Student: The target is a DUF4276 family protein from Thiodictyon, possibly just one domain: MSRQVRAVVLCEDRAHWHFARAFLVACGWNERQLASGIAPTAKGAAEQWVRDTFPGELRTYRRKASERICLIVIIDGDRQGVETRIKALEAANQRQPTEHVAIFVPCRNIETWVGYLSGLPVDETTAYNQLKKGHSRAKPAVVLADHCTQHRPLADAPPSLIAACTEWALRLADLR

My starting nanobody, numbered sequentially, is: EVQLVESGGGLVQAGGSLRLSCVASGITLSSKVMAWYRQPPGNERDWVATIAGIYTQYADSVKGRFTVSRDNAKNTLYLQMNSLEPEDTATYYCWDKRSDIWGQGTLVTVSS

Modelled complex:
């Protein structure tokens, strides 16, 4: 059995949190070791809160680096896109490649990932708001975890979803 | 115990290519996180590329020119370096993330 890994999941809303939790549990992580940092503000300000909070969480991670700990950020790209969100998060303080600090950015919103992983055709520009309510995040998250952990390619997947497996594999997977 | 030995460095003219090798012992490379770093003369080590299984990531300065790969049967990590520039001059190191073990390095010199 792998040693316990403590994770802080910094994210915009409960949809991000539930997906991340299900994904990590499916990867074999202990859910009791997962802590959420969900934006307390209205949806329109949630992205800003995550960006403002990240530098402090990164410093906290670094102070505890001798422990088996990681920091996970989920932030929707919305109209700004993946690259802009990552640069904004790291504007004040950049991650080192050696750090267990992973950033996941659905290009538009996480519903794109849910749709693809549920077998629906998707693109990375549509919001897919119809998938926000009444849809379980557990099954899509388990499907993703199986692909990422088994190193099985995701056929015709949105680029942001392929990047998620890459981020997990390079930054987090060795912690299990 | 983990040991990493780099080779394949040398002198090359700008625009040329080199392939670096890192032979590992004491670990199985399959899905392990391994990386290449480089240290330009008089500077700190800079990250170059990381690989775990089928997943790879590259520093912006080398994207499109460098390719990291592995041969699990030979327990060897590779860095294919194409379109080399004088700014690529450095000692190149391989690194195993789990053990935090570095190789001794191999020097690459790119002349104008």
């Amino acid at each position: 059995m792998s040693r316990q890994v403590r994770a802080v999941v910094l994210c915009e809303d409960r949809a991000h949190w539930h997906f991340a939790r299900a994904f990590l549990v499916a990867c074999g992580w202990n859910e009791r070791q997962l802590a959420s940092g969900i934006a307390p503000t209205a949806k329109g300000a949630a992205e800003q809160w995550v960006r403002d909070t990240f530098p402090g969480e990164l410093r906290t991670y670094r102070r505890k680096a001798s422990e088996r700990i990681c920091l996970i950020v989920i932030i929707d790209g919305d109209r700004q896109g993946v690259e802009t969100r990552i640069k904004a998060l790291e504007a004040a303080n950049q991650r080192q490649p050696t750090e267990h600090v992973a950033i996941f950015v659905p290009c538009r919103n996480i519903e794109t990932w849910v749709g693809y992983l549920s077998g629906l055709p998707v693109d990375e520009t549509t919001a897919y708001n119809q998938l926000k309510k009444g849809h379980s995040r557990a099954k899509p998250a388990v499907v993703l975890a199986d692909h990422c952990t088994q190193h099985r390619p995701l056929a015709d997947a949105p680029p942001s979803l392929i990047a998620a497996c890459t981020e997990w594999a390079l930054r987090l997977a060795d912690l299990r | 115990e983990v040991q990493l030995v780099e080779s394949g460095g040398g002198l090359v003219q700008a625009g040329g290519s080199l392939r670096l090798s890192c032979v590992a012992s004491g670990i199985t490379l399959s899905s392990k996180v391994m990386a290449w770093y480089r240290q330009p003369p008089g500077n700190e080590r800079d990250w170059v590329a990381t690989i775990a299984g089928i997943y790879t990531q590259y520093a912006d300065s080398v994207k499109g020119r460098f390719t990291v790969s592995r041969d699990n049967a030979k327990n060897t990590l590779y860095l294919q370096m194409n379109s080399l520039e004088p700014e690529d001059t450095a000692t190149y190191y391989c690194w195993d993330k789990r053990s935090d073990i570095w190789g001794q390095g191999t020097l690459v010199t790119v002349s104008s």

Where does it sit?

Tutor: Against the target's helical stretch from C165 to D174, and loops carrying P97, T98 and H151. Every structure and outcome here comes from a prediction model, with no laboratory measurement. Changes are always in the binder, and the residues they touch are the target's. The baseline is the best design so far.

Student: Would you keep or drop V to T at position 33 with K to M at position 97? In CDR1, V33 grazes A169 and L170; in CDR3, K97 salt-bridges D174 and hydrogen-bonds to L170's backbone.

Tutor: Drop it; predicted binding suffers badly. No reliable pose emerges. Methionine cannot make lysine's polar bonds, but either change could be responsible.

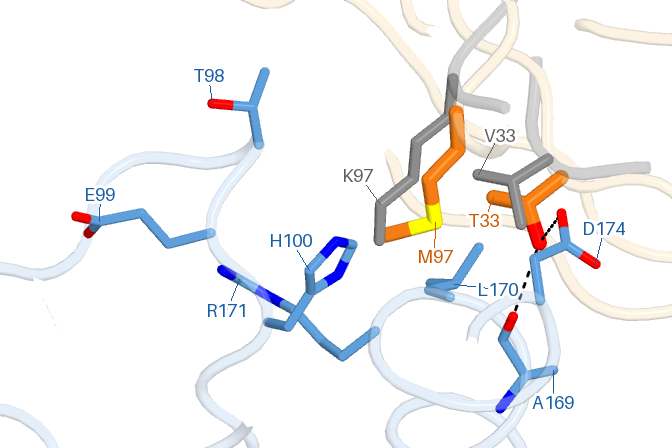
V to T at position 33 and K to M at position 97 near L170 and D174, with old side chains gray, new ones orange and target residues blue. Dashes in these pictures mark polar contacts in a single prediction; the description keeps to bonds found in a majority of the models.

Student: Could Y to N at position 55 with T to N at position 56 cost some grip? In CDR2, Y55 rests against H151, C165, T166 and A169; T56 brushes T166 and L170.

Tutor: Yes, the modelled grip loosens sharply. The placement becomes uncertain, perhaps because asparagine cannot replace the ring's broad surface.

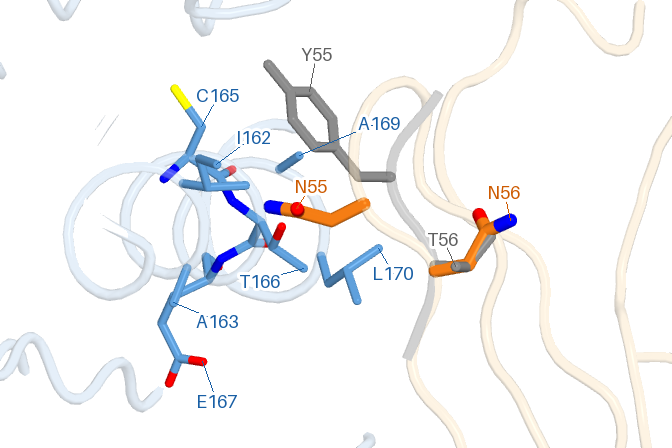
Y to N at position 55 and T to N at position 56, overlaid on the baseline pose near T166 and A169.

Student: Does I to P at position 54 push affinity up or down? I54 lies against H151 and P153, and its backbone hydrogen-bonds to H151.

Tutor: Down, by prediction. Only the H151 packing remains. Proline lacks a backbone NH and constrains the loop, which may explain the lost contacts.

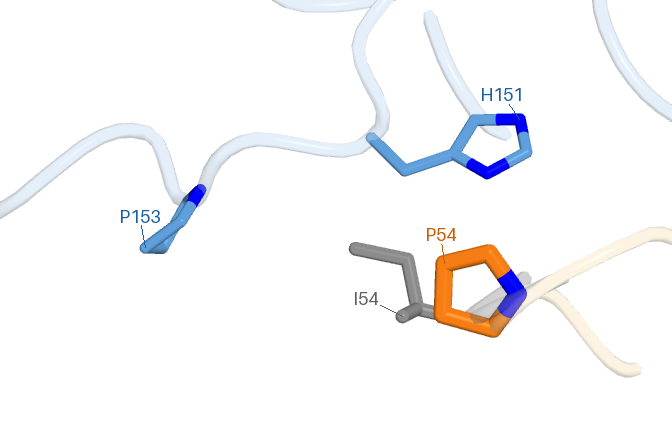
I to P at position 54 beside H151 and P153.

Student: Is a mutant with I to Y at position 51, I to V at position 54 and Y to L at position 55 worth ordering? I51 just reaches L170; the others flank H151.

Tutor: No; expected binding drops steeply. There is no dependable pose. Shrinking two packing residues may leave gaps, or the larger tyrosine may distort CDR2.

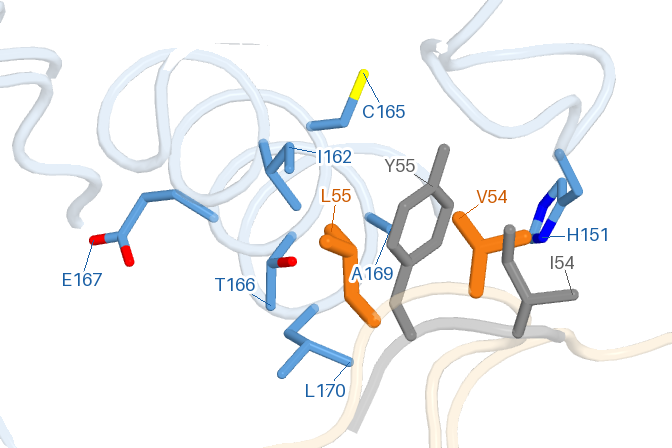
I to V at position 54 and Y to L at position 55, overlaid on the baseline pose near H151 and T166.

Student: Would Y to W at position 55 with K to M at position 97 improve our hit? These replace the ring against C165 and the bridge to D174.

Tutor: No, a large predicted setback. The model finds no convincing arrangement. Tryptophan might be too bulky, but the lysine's removal confounds that reading.

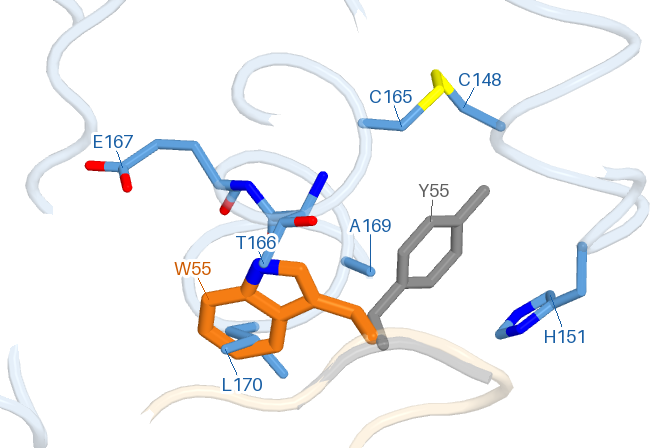
Y to W at position 55, overlaid on the baseline pose near H151 and C165.

Student: Does V to T at position 33 alone hurt binding? The valine only skims A169 and L170.

Tutor: Yes, it hurts computed binding. Threonine skims the same residues, so contacts don't explain it; its hydroxyl may lack a partner.

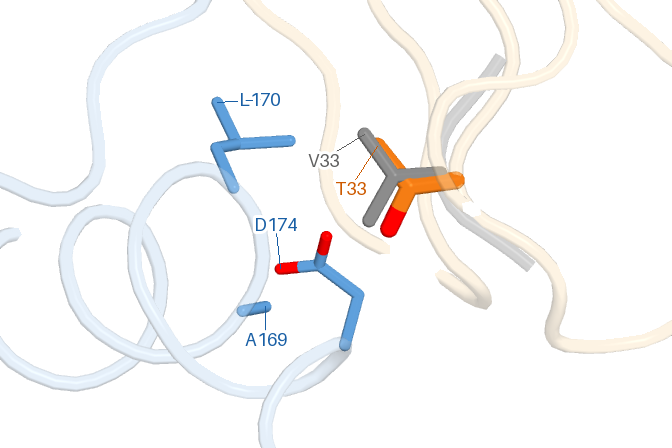
V to T at position 33 beside A169 and L170.

Student: Keep or drop S to T at position 31, V to G at position 33 and A to S at position 52? S31 brushes H151, V33 grazes the helix, and A52 sits against A169.

Tutor: Drop it; predicted binding falls heavily. No pose is trustworthy. Glycine may loosen CDR1, or serine may suit nonpolar A169 poorly.

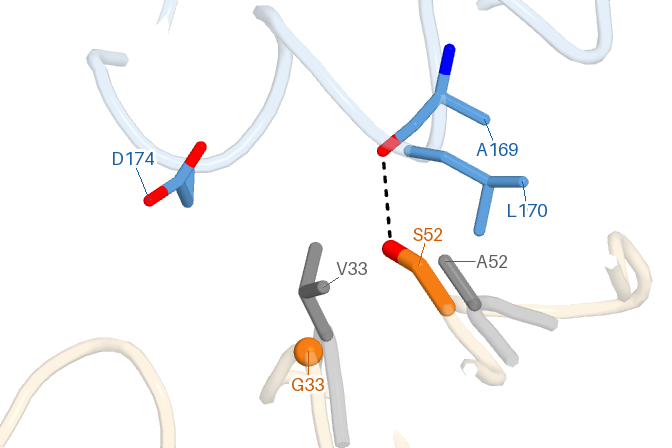
V to G at position 33 and A to S at position 52 near A169 and L170.

Student: Could K to R at position 97 cost grip? The lysine holds D174 and L170's backbone.

Tutor: No, the modelled grip stays about the same. Arginine preserves both bonds, presumably by keeping the charge. It also packs against and hydrogen-bonds to H100, without evident benefit, so lysine stays.

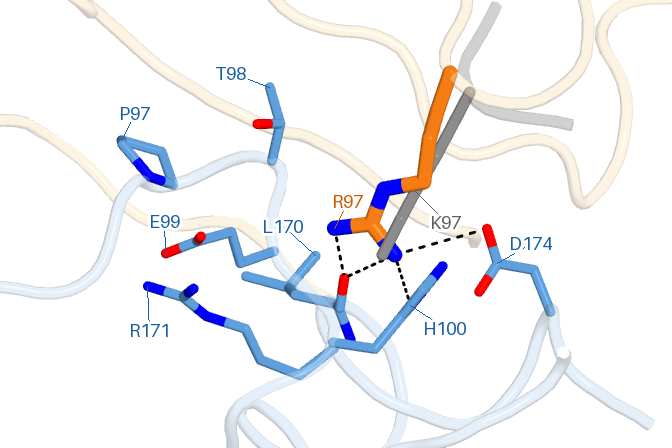
K to R at position 97 near H100, L170 and D174.

Student: What's your opinion of T to I at position 50 with Y to S at position 55? T50 leans on L170, and Y55 spans H151 to A169.

Tutor: Expected affinity goes far down. The binder has no clear placement. I suspect the missing ring, though isoleucine could contribute.

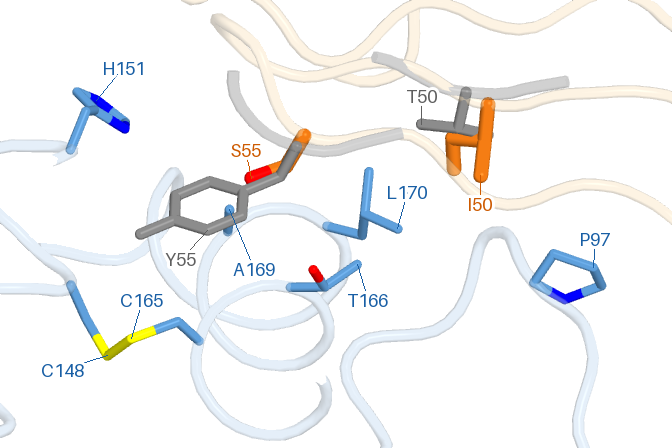
T to I at position 50 and Y to S at position 55 near L170 and C165.

Student: Is a mutant with T to M at position 50, Q to E at position 57 and K to M at position 97 better or worse? T50 and Q57 touch L170, Q57 hydrogen-bonds to R171, and K97 bridges to D174.

Tutor: Better; predicted binding improves, making this the baseline. M50 reaches P97, T98 and L170. E57 salt-bridges R171, despite negative E167 nearby. M97 gives up the lysine's bonds and settles against T98 and H100. The binder's Y37 now packs against and hydrogen-bonds to T98, and its R98 bonds to D174's backbone. Flexible methionines plausibly fill space beside the loop, but this mutant cannot apportion credit.

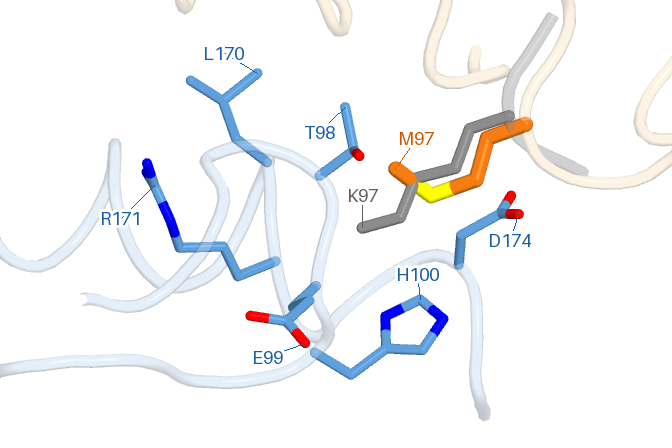
K to M at position 97 near T98, H100 and D174.

Student: Would Y to V at position 55 with T to P at position 56 improve on that? Y55 now also hydrogen-bonds to C148's backbone; T56 still brushes T166 and L170.

Tutor: No, a severe modelled setback. The pose becomes unreliable. Valine lacks the ring and hydroxyl, and proline may bend the loop.

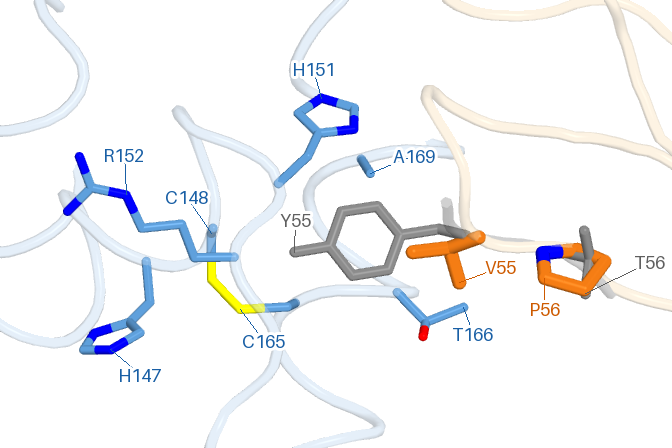
Y to V at position 55 and T to P at position 56, overlaid on the baseline pose near C148 and T166.

Student: Does reverting E to Q at position 57 hurt? The glutamate touches L170 and pairs with R171, close to E167.

Tutor: Yes, it hurts predicted binding. Glutamine packs against T166 and L170 and hydrogen-bonds to E167 and R171, while the binder's Y37 loses its bond to T98. The salt bridge apparently outweighs the nearby repulsion.

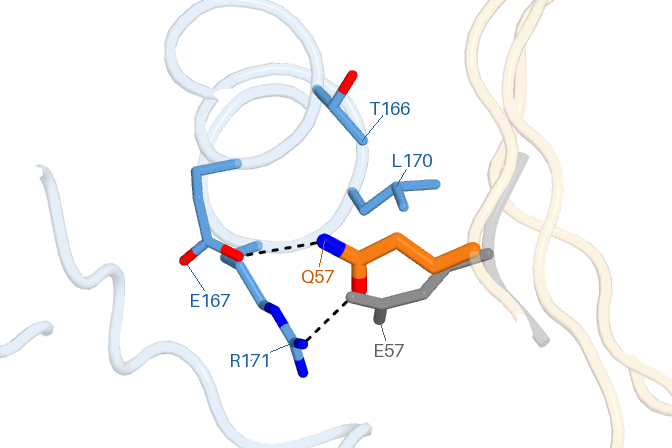
E to Q at position 57 near E167 and R171.

Student: Keep or drop I to T at position 54, Y to A at position 55 and M to H at position 97? I54 touches H151 and P153, Y55 the helix, and M97 both T98 and H100.

Tutor: Drop it; computed binding suffers greatly. No credible pose remains, possibly because three packing side chains become smaller or more polar together.

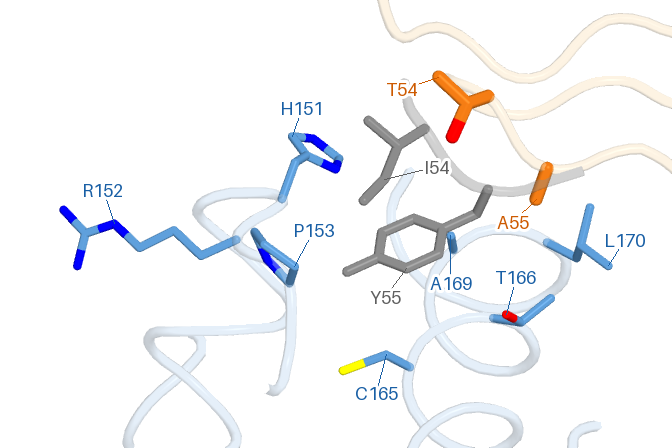
I to T at position 54 and Y to A at position 55 near H151 and P153.

Student: Could E to S at position 57 cost grip? That replaces the side chain reaching L170 and R171.

Tutor: Yes, the predicted grip loosens drastically. Serine only grazes L170, and the binder's Y37 loses its hold on T98. Since glutamine loses less, length probably matters alongside charge.

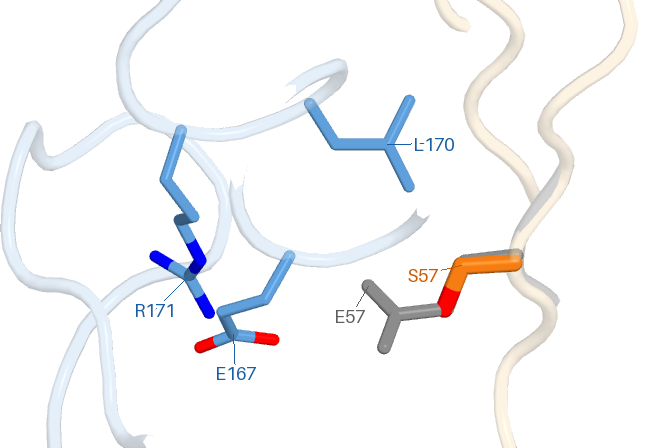
E to S at position 57 near L170 and R171.

Student: On this baseline, does V to T at position 33 push affinity up or down? The valine now rests against D174.

Tutor: Up, by prediction, so it carries forward. T33 hydrogen-bonds to the backbones of A169 and L170, packs against L170, and bonds through its own backbone to D174. The binder's A52 gains L170 too. This change hurt earlier; the intervening changes seem to bring partners within the hydroxyl's reach.

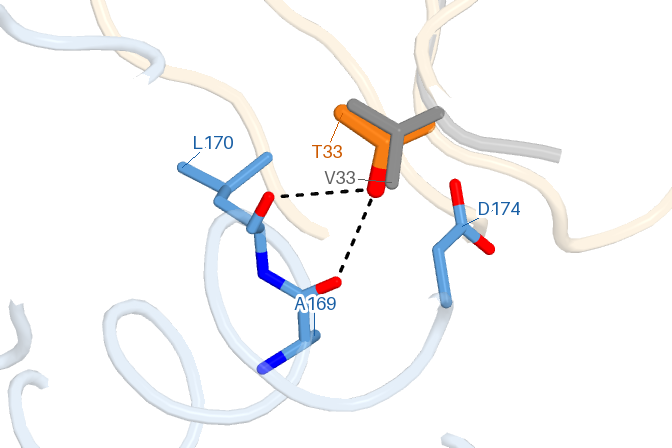
V to T at position 33 near A169, L170 and D174.

Student: Should I order M to T at position 50? The methionine spans P97, T98 and L170.

Tutor: No; expected binding is far worse. The model cannot place it confidently. Threonine serves in the starting design, but this arrangement seems to need methionine's reach.

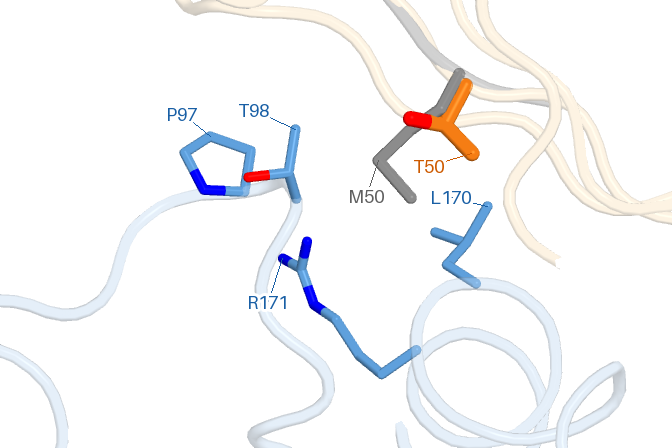
M to T at position 50 near P97, T98 and L170.

Student: Would K to R at position 32 with D to R at position 100 improve our hit? K32 grazes D174; the binder's D100 has no consistent contact.

Tutor: Yes, a predicted improvement, and both changes stay. R32 still grazes D174, and R100 brushes A65 and H100. Such light contacts explain little; added positive charge near D174 might help.

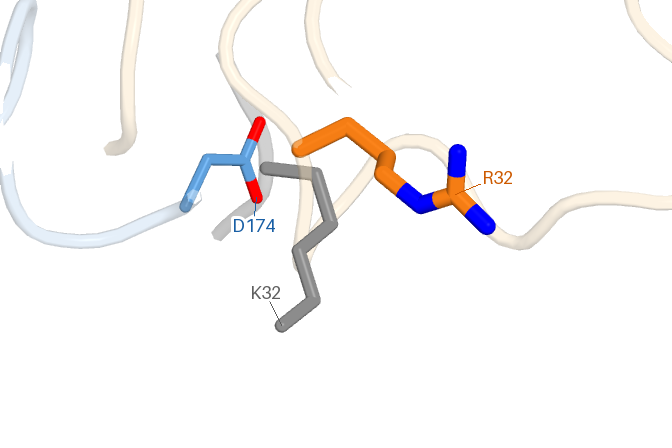
K to R at position 32 beside D174.

Student: Which design comes out best?

Tutor: That one, predicted to bind far better than the start, with a confidently modelled interface: EVQLVESGGGLVQAGGSLRLSCVASGITLSSRTMAWYRQPPGNERDWVAMIAGIYTEYADSVKGRFTVSRDNAKNTLYLQMNSLEPEDTATYYCWDMRSRIWGQGTLVTVSS

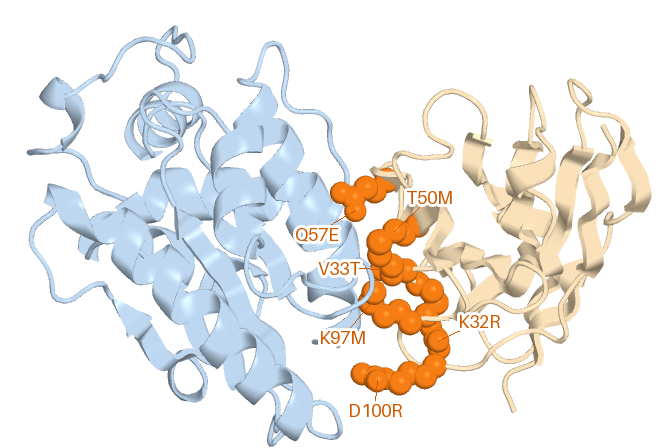
The final complex, target pale blue and binder pale orange, with changed side chains as orange spheres.

Student: So what does this target want?

Tutor: The predictions favor covering L170 and the loop at P97 and T98 together. That means a long hydrophobic side chain at binder position 50, supported by Y37, W47, W95 and M97. They favor glutamate at position 57 facing R171 and, with those in place, threonine at position 33 bonding to the helix backbone. The binder's R98 supplies a salt bridge to D174.

Keep A52 against A169, I54 against H151 and Y55 across C165 and T166. Every mutant replacing Y55 fares much worse in the predictions, though none changes it alone. Avoid proline at position 54, shortening position 50 or neutralizing position 57, and reassess any change when its neighbours change.